User: The target is the HTH merR-type domain-containing protein from a Phycisphaerales bacterium, possibly just one domain of it: MSSYTTVEAAAKLGTRPSTLLNAIFDRRIPAPPQRFGRAYVWTDLDIEQAAQILGLALGGNWADDDDPEV

The starting nanobody is: QVQLVESGGGLAKPGGSLRLSCVATGTGFSLVVMGWYRQAPGKDRELVAEIYRSGSADYADSVKGRFTISRDDAKNAVYLQMSDLKSEDTAVYYCNIKSFSISGDWVELYDYWGQGTRVTVSS

Co-folded model of the target and the binder:
């Protein structure tokens, strides 16, 4: 099981850390349940869930099923 | 460092109203999510309402339609208008502000809590 920082998770999602954090705080995606101190700990599952909800690719064209990829 | 000052608690009769206020002071903070939690004696602290930077809000099922959360970012304040109060609403109410900072490759999350204001609803 791999663990990632928010910066690393954002990099895997092709987005900025602030985009992920704002999405969490706006309740658009669930927060990762694990923390280390004051930081989220992202798993592969957390990253996959964020990708699906936000319509972001994970290095393999994981665009959402309802919107055509342009 | 962020400091939270709560006010507006007190005694109310069933069916009455109270308005809670919370003002954040300090430097170097961003008010991303502001909210109210409550804790009745012998119970866990529970979410009452929270409001996002977008202005949208979430409420506990037990307070929907009776309580309204609002924020005033110019004053760094969050408010809870409580109406149609019930004895079940008796609790200590805590202001909560969630924030984050990004420093290079590192992100830190912050939770700030007020000291609480007591609300008592009794006949």
């Amino acid at each position: 099981m791999s663990s990632y920082t928010t910066v690393e998770a954002a990099a895997k999602l092709g987005t900025r850390p602030s985009t992920l954090l704002n999405a969490i705080f706006d309740r658009r995606i669930p927060a990762p349940p694990q923390r280390f101190g004051r930081a989220y700990v992202w798993t592969d599952l957390d990253i996959e869930q964020a990708a699906q909800i936000l319509g972001l690719a994970l290095g393999g064209n994981w665009a959402d099923d309802d919107d055509p990829e342009v | 460092q962020v400091q939270l000052v709560e006010s507006g608690g007190g005694l109310a009769k069933p069916g009455g109203s109270l308005r809670l206020s919370c003002v954040a002071t300090g430097t170097g903070f961003s008010l991303v999510v502001m909210g109210w939690y409550r804790q009745a004696p012998g119970k866990d602290r529970e979410l009452v309402a929270e409001i996002y930077r977008s202005g949208s809000a979430d409420y506990a099922d037990s307070v929907k339609g009776r309580f309204t959360i609002s924020r005033d970012d110019a004053k760094n304040a969050v408010y809870l208008q409580m109406s149609d109060l019930k004895s079940e609403d008796t609790a200590v109410y805590y202001c909560n502000i969630k924030s984050f900072s990004i420093s290079g490759d590192w992100v830190e999350l912050y939770d700030y809590w007020g000291q609480g204001t007591r609300v008592t609803v009794s006949s």

Which site are we looking at?

Advisor: It spans the target's helical residues T6, V7, P17, S18, L21, N22, F25 and D26, and its loop residues R27, R35, R38, A39 and Y40. Numbering runs sequentially along each chain, without an antibody scheme. All structures and binding effects here come from computation rather than measurement. Each step is compared with the parent sequence, the best design so far.

User: Before I put F100L and D105G on the order sheet, do they hurt binding?

Advisor: Yes, predicted binding suffers. The pair removes an aromatic ring and a negative charge from the nanobody's CDR3. Neither the start nor the variant can be placed reliably on the target, so contacts offer no explanation.

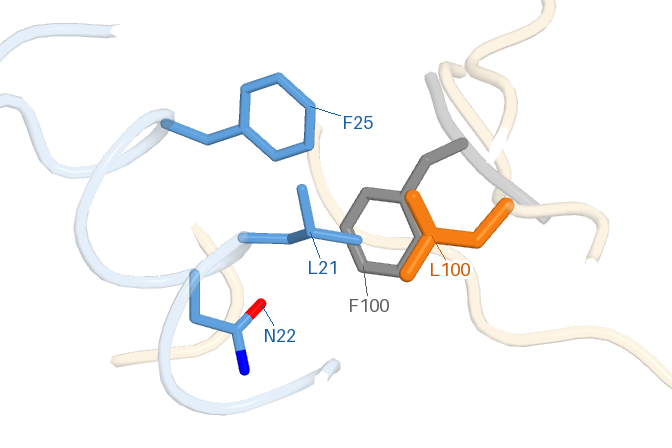
F100L is shown near target L21, N22 and F25, with the old side chain gray, the new one orange and target residues blue. These views use one predicted model apiece and draw its polar contacts as dashes; the discussion ignores those that don't recur across predictions.

User: Categorise E50W with D111Q: affinity-enhancing, affinity-reducing or affinity-neutral.

Advisor: Affinity-reducing, by prediction. The nanobody loses acidic side chains in CDR2 and CDR3. That might suit an arginine-rich site poorly, but the binding geometry is too uncertain to tell.

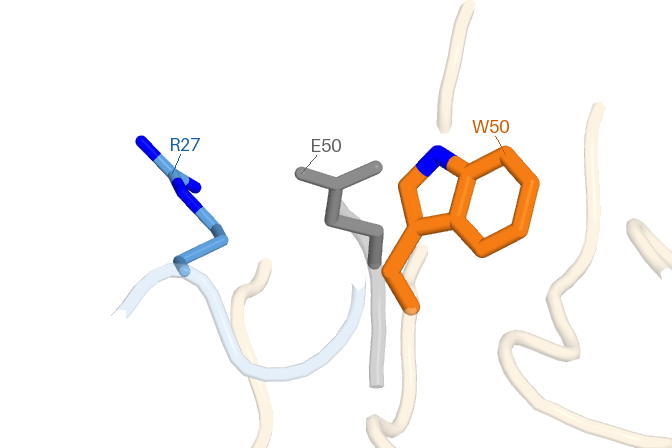
E50W is shown with target R27.

User: What consequence do L109I and D111T have for binding?

Advisor: Essentially none is predicted. In CDR3, one hydrophobic side chain replaces its isomer and an acid becomes neutral. There is still no dependable pose, and the start remains the parent sequence.

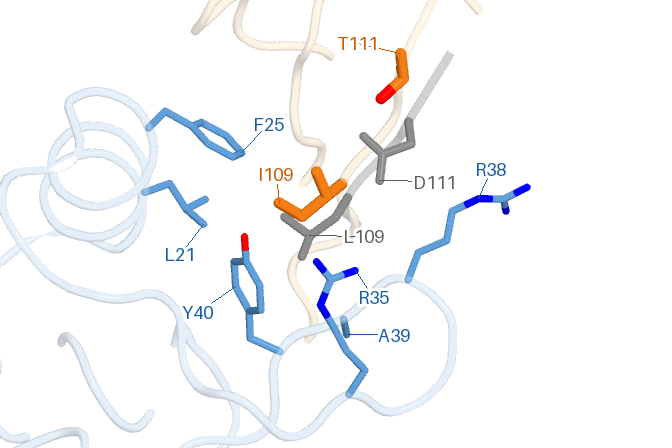
L109I and D111T are shown with target F25, R35, R38 and Y40.

User: Is the V33T, L109A variant a weaker or stronger partner?

Advisor: Weaker, the model suggests. CDR1 gains a hydroxyl and CDR3 loses most of a leucine side chain. Both reduce hydrophobic surface, though without a settled pose I cannot point to a lost contact.

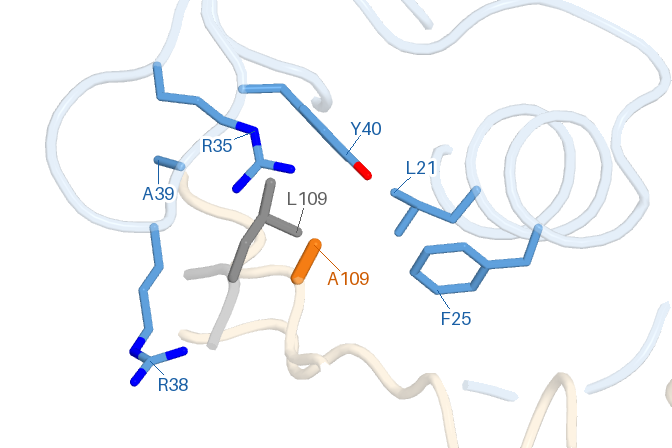
L109A is shown with target L21, F25 and Y40.

User: Would ordering F100M with L109Y cost me binding?

Advisor: Yes, it is expected to. CDR3 trades a ring for a flexible chain at 100 and gains a bulky ring at 109. The placement stays unresolved, as does the cause, and the start is kept.

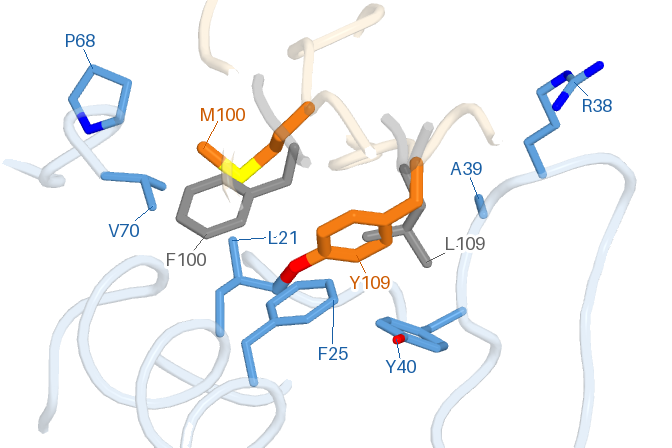
L109Y and F100M are shown with target L21, F25, R38 and Y40.

User: How would you categorise S54T with W106L?

Advisor: Strongly affinity-enhancing in the prediction, and this becomes the parent sequence. A credible pose now emerges, with T54 in CDR2 resting against target D26, while L106 in CDR3 makes no lasting contact. Threonine's extra methyl may improve the fit, or shedding tryptophan's bulk may let CDR3 settle. The pair does not separate these possibilities.

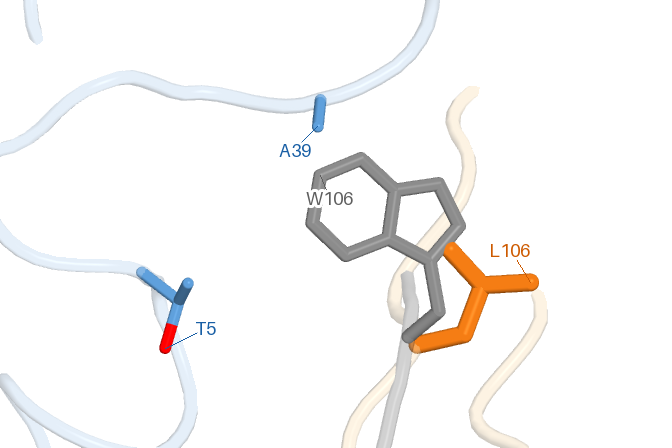
W106L is shown with target T5 and A39.

User: What do R53K and L109I do to binding?

Advisor: Predicted binding is about unchanged, so neither is kept. In CDR2, R53 hydrogen-bonds to target N22 and forms a salt bridge with D26, though it lies near the like-charged R28. K53 has no persistent contact.

Nanobody I109 keeps leucine's packing against target F25, R35 and Y40 and its backbone hydrogen bond to R38, but loses the packing against R38. Nanobody K98 gains contact with target F25, so losses and gains may cancel.

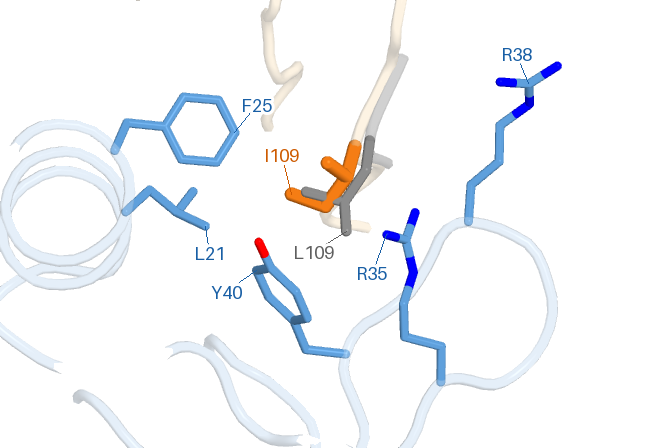
L109I is shown with target F25, R35, R38 and Y40.

User: Does R53K with E108K make a weaker or stronger partner?

Advisor: Much weaker, by prediction, and the pose becomes unreliable. In the parent sequence, E108 in CDR3 forms a salt bridge with target R38, so lysine would put positive charge beside positive charge. Since R53K is tolerated alongside L109I, this reversal is the likelier cause.

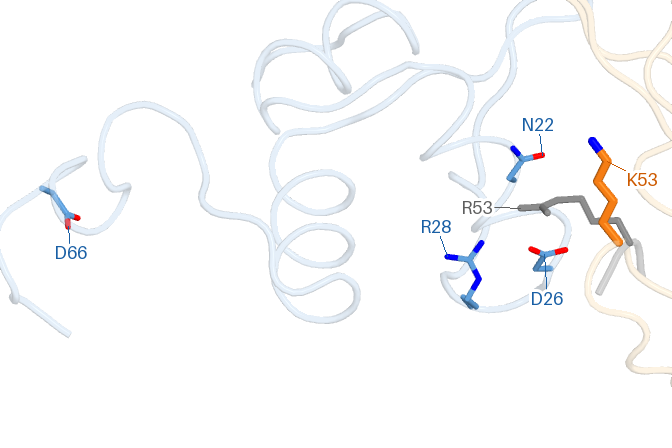
R53K is shown with target N22, D26 and R28.

User: If S99T and L109I go on the order sheet, does binding suffer?

Advisor: No, they are predicted to help, and both enter the parent sequence. The contacts hardly explain it. Nanobody residue 99 only grazes target F25 either way, and I109 keeps leucine's contacts with target F25, R35, R38 and Y40, backbone hydrogen bond included. Both new side chains are beta-branched, which might steady an extended stretch of CDR3.

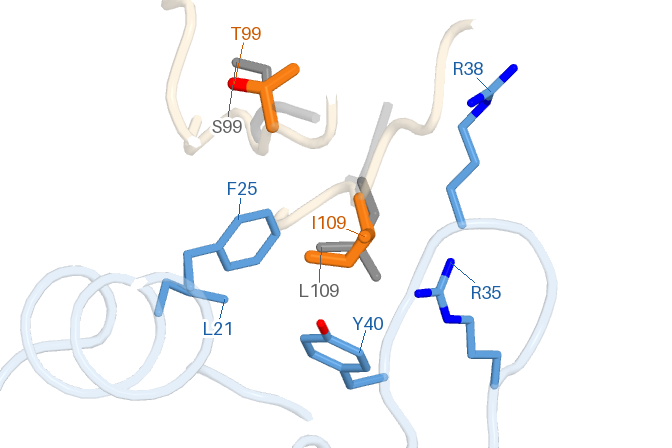
L109I and S99T are shown with target F25, R35, R38 and Y40.

User: Which category fits T54N with F100Y?

Advisor: Affinity-reducing, as computed. Nanobody N54 lies closer against target D26 than threonine does and adds a hydrogen bond involving the backbone. Y100 retains the ring's packing against target L21 and F25 and hydrogen-bonds to N22. However, target R27 switches its salt bridge from nanobody E50 to D58. That rearrangement may outweigh the new bonds.

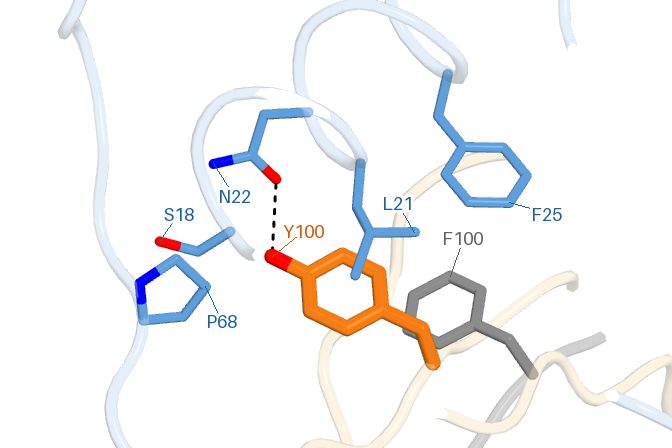
F100Y is shown with target L21, N22 and F25.

User: What follows for binding from V33L with T54N?

Advisor: Predicted binding becomes much weaker. L33 in CDR1 sits against target F25, as valine does, and N54 hydrogen-bonds to the backbone of target D26. Nanobody Y52 gains contact with target F25, and nanobody R53 bonds to the backbones of target N22 and F25. Yet the nanobody's E50 again loses its salt bridge to target R27, suggesting that asparagine shifts CDR2 unfavorably.

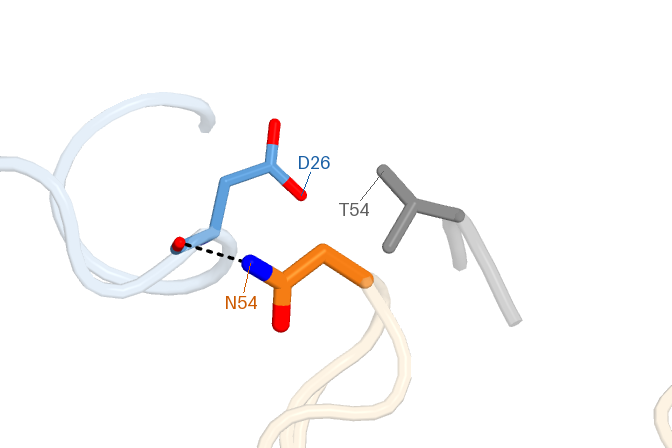
T54N is shown with target D26.

User: Is the T54N, K98E variant a weaker or stronger partner?

Advisor: Far weaker in the model, with no trustworthy pose left. In the parent sequence, T54 brushes target D26 and K98 in CDR3 lies against target F25. Glutamate has a shorter hydrocarbon stem to offer that ring, but T54N could also be responsible.

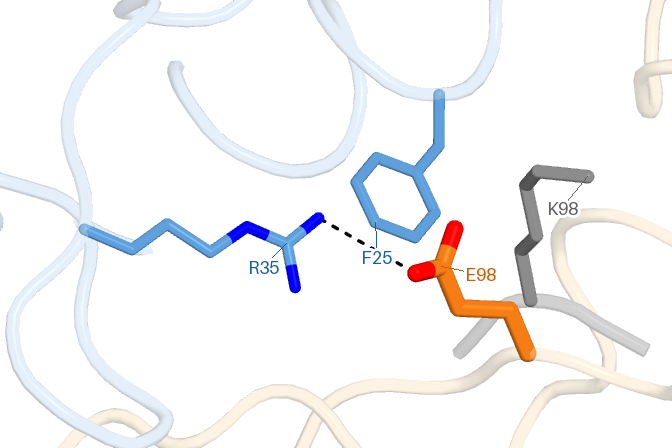
K98E is shown with target F25 and R35.

User: Before I order V33L with F100Y, does the pair hurt binding?

Advisor: No, predicted binding improves, and this is the new parent sequence. Nanobody L33 keeps the contact with target F25, perhaps covering it more fully. Y100 holds on to target L21 and F25 while its hydroxyl can reach N22, and nanobody Y52 gains packing against target D26. Each replacement loses when paired with T54N, which casts suspicion on the asparagine, though neither is isolated as the source of this gain.

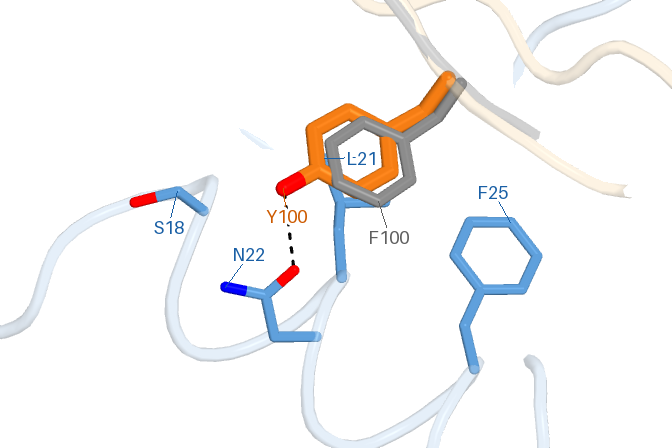
F100Y is shown with target L21, N22 and F25.

User: Categorise R53K with K98E.

Advisor: Affinity-reducing, according to the prediction. Nanobody R53 rests against target N22, whereas K53 merely skims D26. Nanobody residue 98 only brushes target F25 and R27 with either charge, so glutamate gains no salt bridge. The lost N22 contact may contribute, although an earlier R53K pair is neutral.

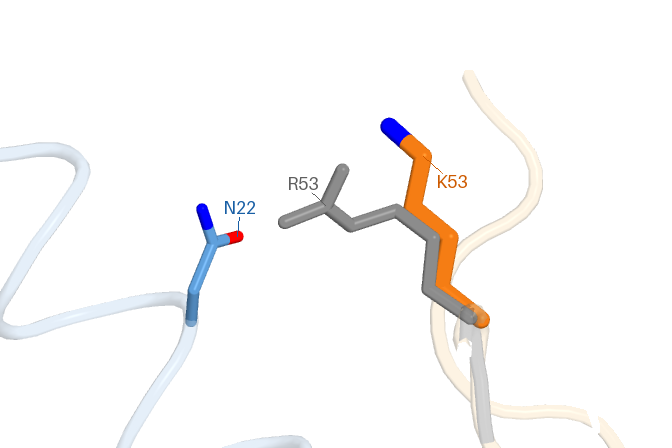
R53K is shown with target N22.

User: How do I102L and I109M affect binding?

Advisor: It is predicted to weaken sharply. In CDR3, I102 lies against target P17, S18 and L21, and leucine fails to hold that patch. M109 retains target F25, Y40 and the backbone bond to R38, but exchanges packing against R35 for R38. Both replacements remain hydrophobic, so shape probably matters here.

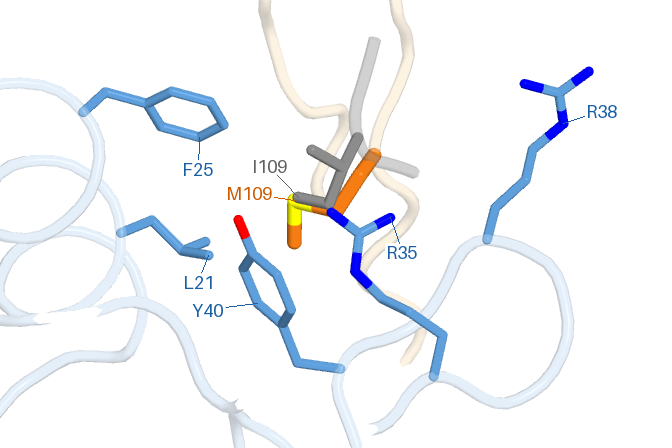
I109M is shown with target F25, R35, R38 and Y40.

User: Is the Y52D, Y100N variant weaker or stronger?

Advisor: Much weaker, the prediction says, and its placement becomes uncertain. In the parent sequence, Y52 lies against target D26 and R27, while Y100 covers target L21 and F25 and bonds to N22. Small polar side chains probably cannot replace those rings, and aspartate may also be repelled by D26.

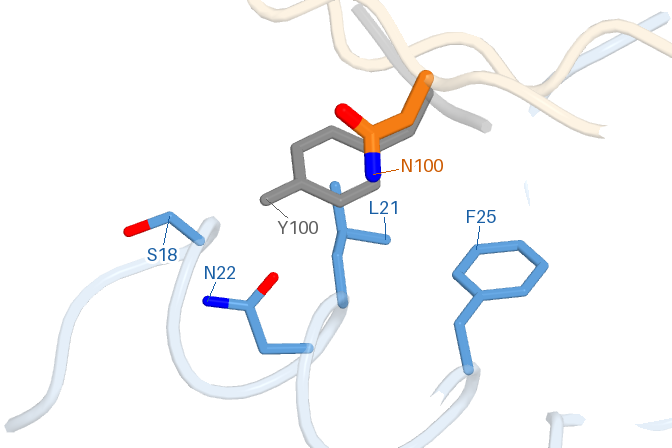
Y100N is shown with target L21, N22 and F25.

User: Would R53K with T54N on the order sheet hurt binding?

Advisor: Yes, modelled binding suffers, so the parent sequence stays. Nanobody K53 gives up arginine's contact with target N22 for a glancing one with D26, and N54 loses even threonine's light touch on D26. CDR2 seems to grip that helix less well.

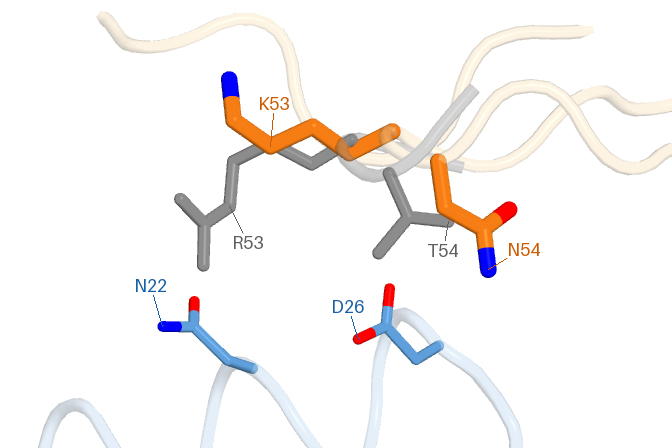
R53K and T54N are shown with target N22 and D26.

User: Which design is best overall?

Advisor: The one carrying V33L, S54T, S99T, F100Y, W106L and L109I: QVQLVESGGGLAKPGGSLRLSCVATGTGFSLVLMGWYRQAPGKDRELVAEIYRTGSADYADSVKGRFTISRDDAKNAVYLQMSDLKSEDTAVYYCNIKTYSISGDLVEIYDYWGQGTRVTVSS

It is predicted to bind far better than the start, with moderate confidence in the modelled interface.

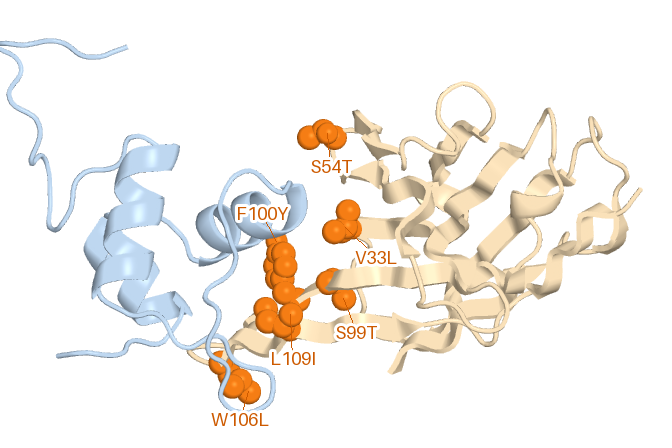
The final complex has the target in pale blue, the nanobody in pale orange and side chains that differ from the start as orange spheres.

User: What does this target want from a binder?

Advisor: The predictions favor hydrophobic cover for target F25, supplied by nanobody V32, L33, Y100 and I109, and for target L21, supplied by Y100, I102 and V107. Tyrosine at 100 also bonds to target N22. Isoleucine suits 102, against target P17 and S18, and 109, whose backbone pairs with target R38.

Around this core, they favor acidic nanobody residues near the target's arginines: E50 bridging to R27, and E108 beside R38, which nanobody Y110 also touches. In CDR2, they favor a ring at 52 against target D26 and R27, arginine at 53 against target N22, and threonine at 54.

They disfavor variants with asparagine at 54, reversed charge at 98 or 108, small polar residues at 52 and 100, or leucine at 102 with methionine at 109. All replacements come in pairs, so these individual preferences remain inferences.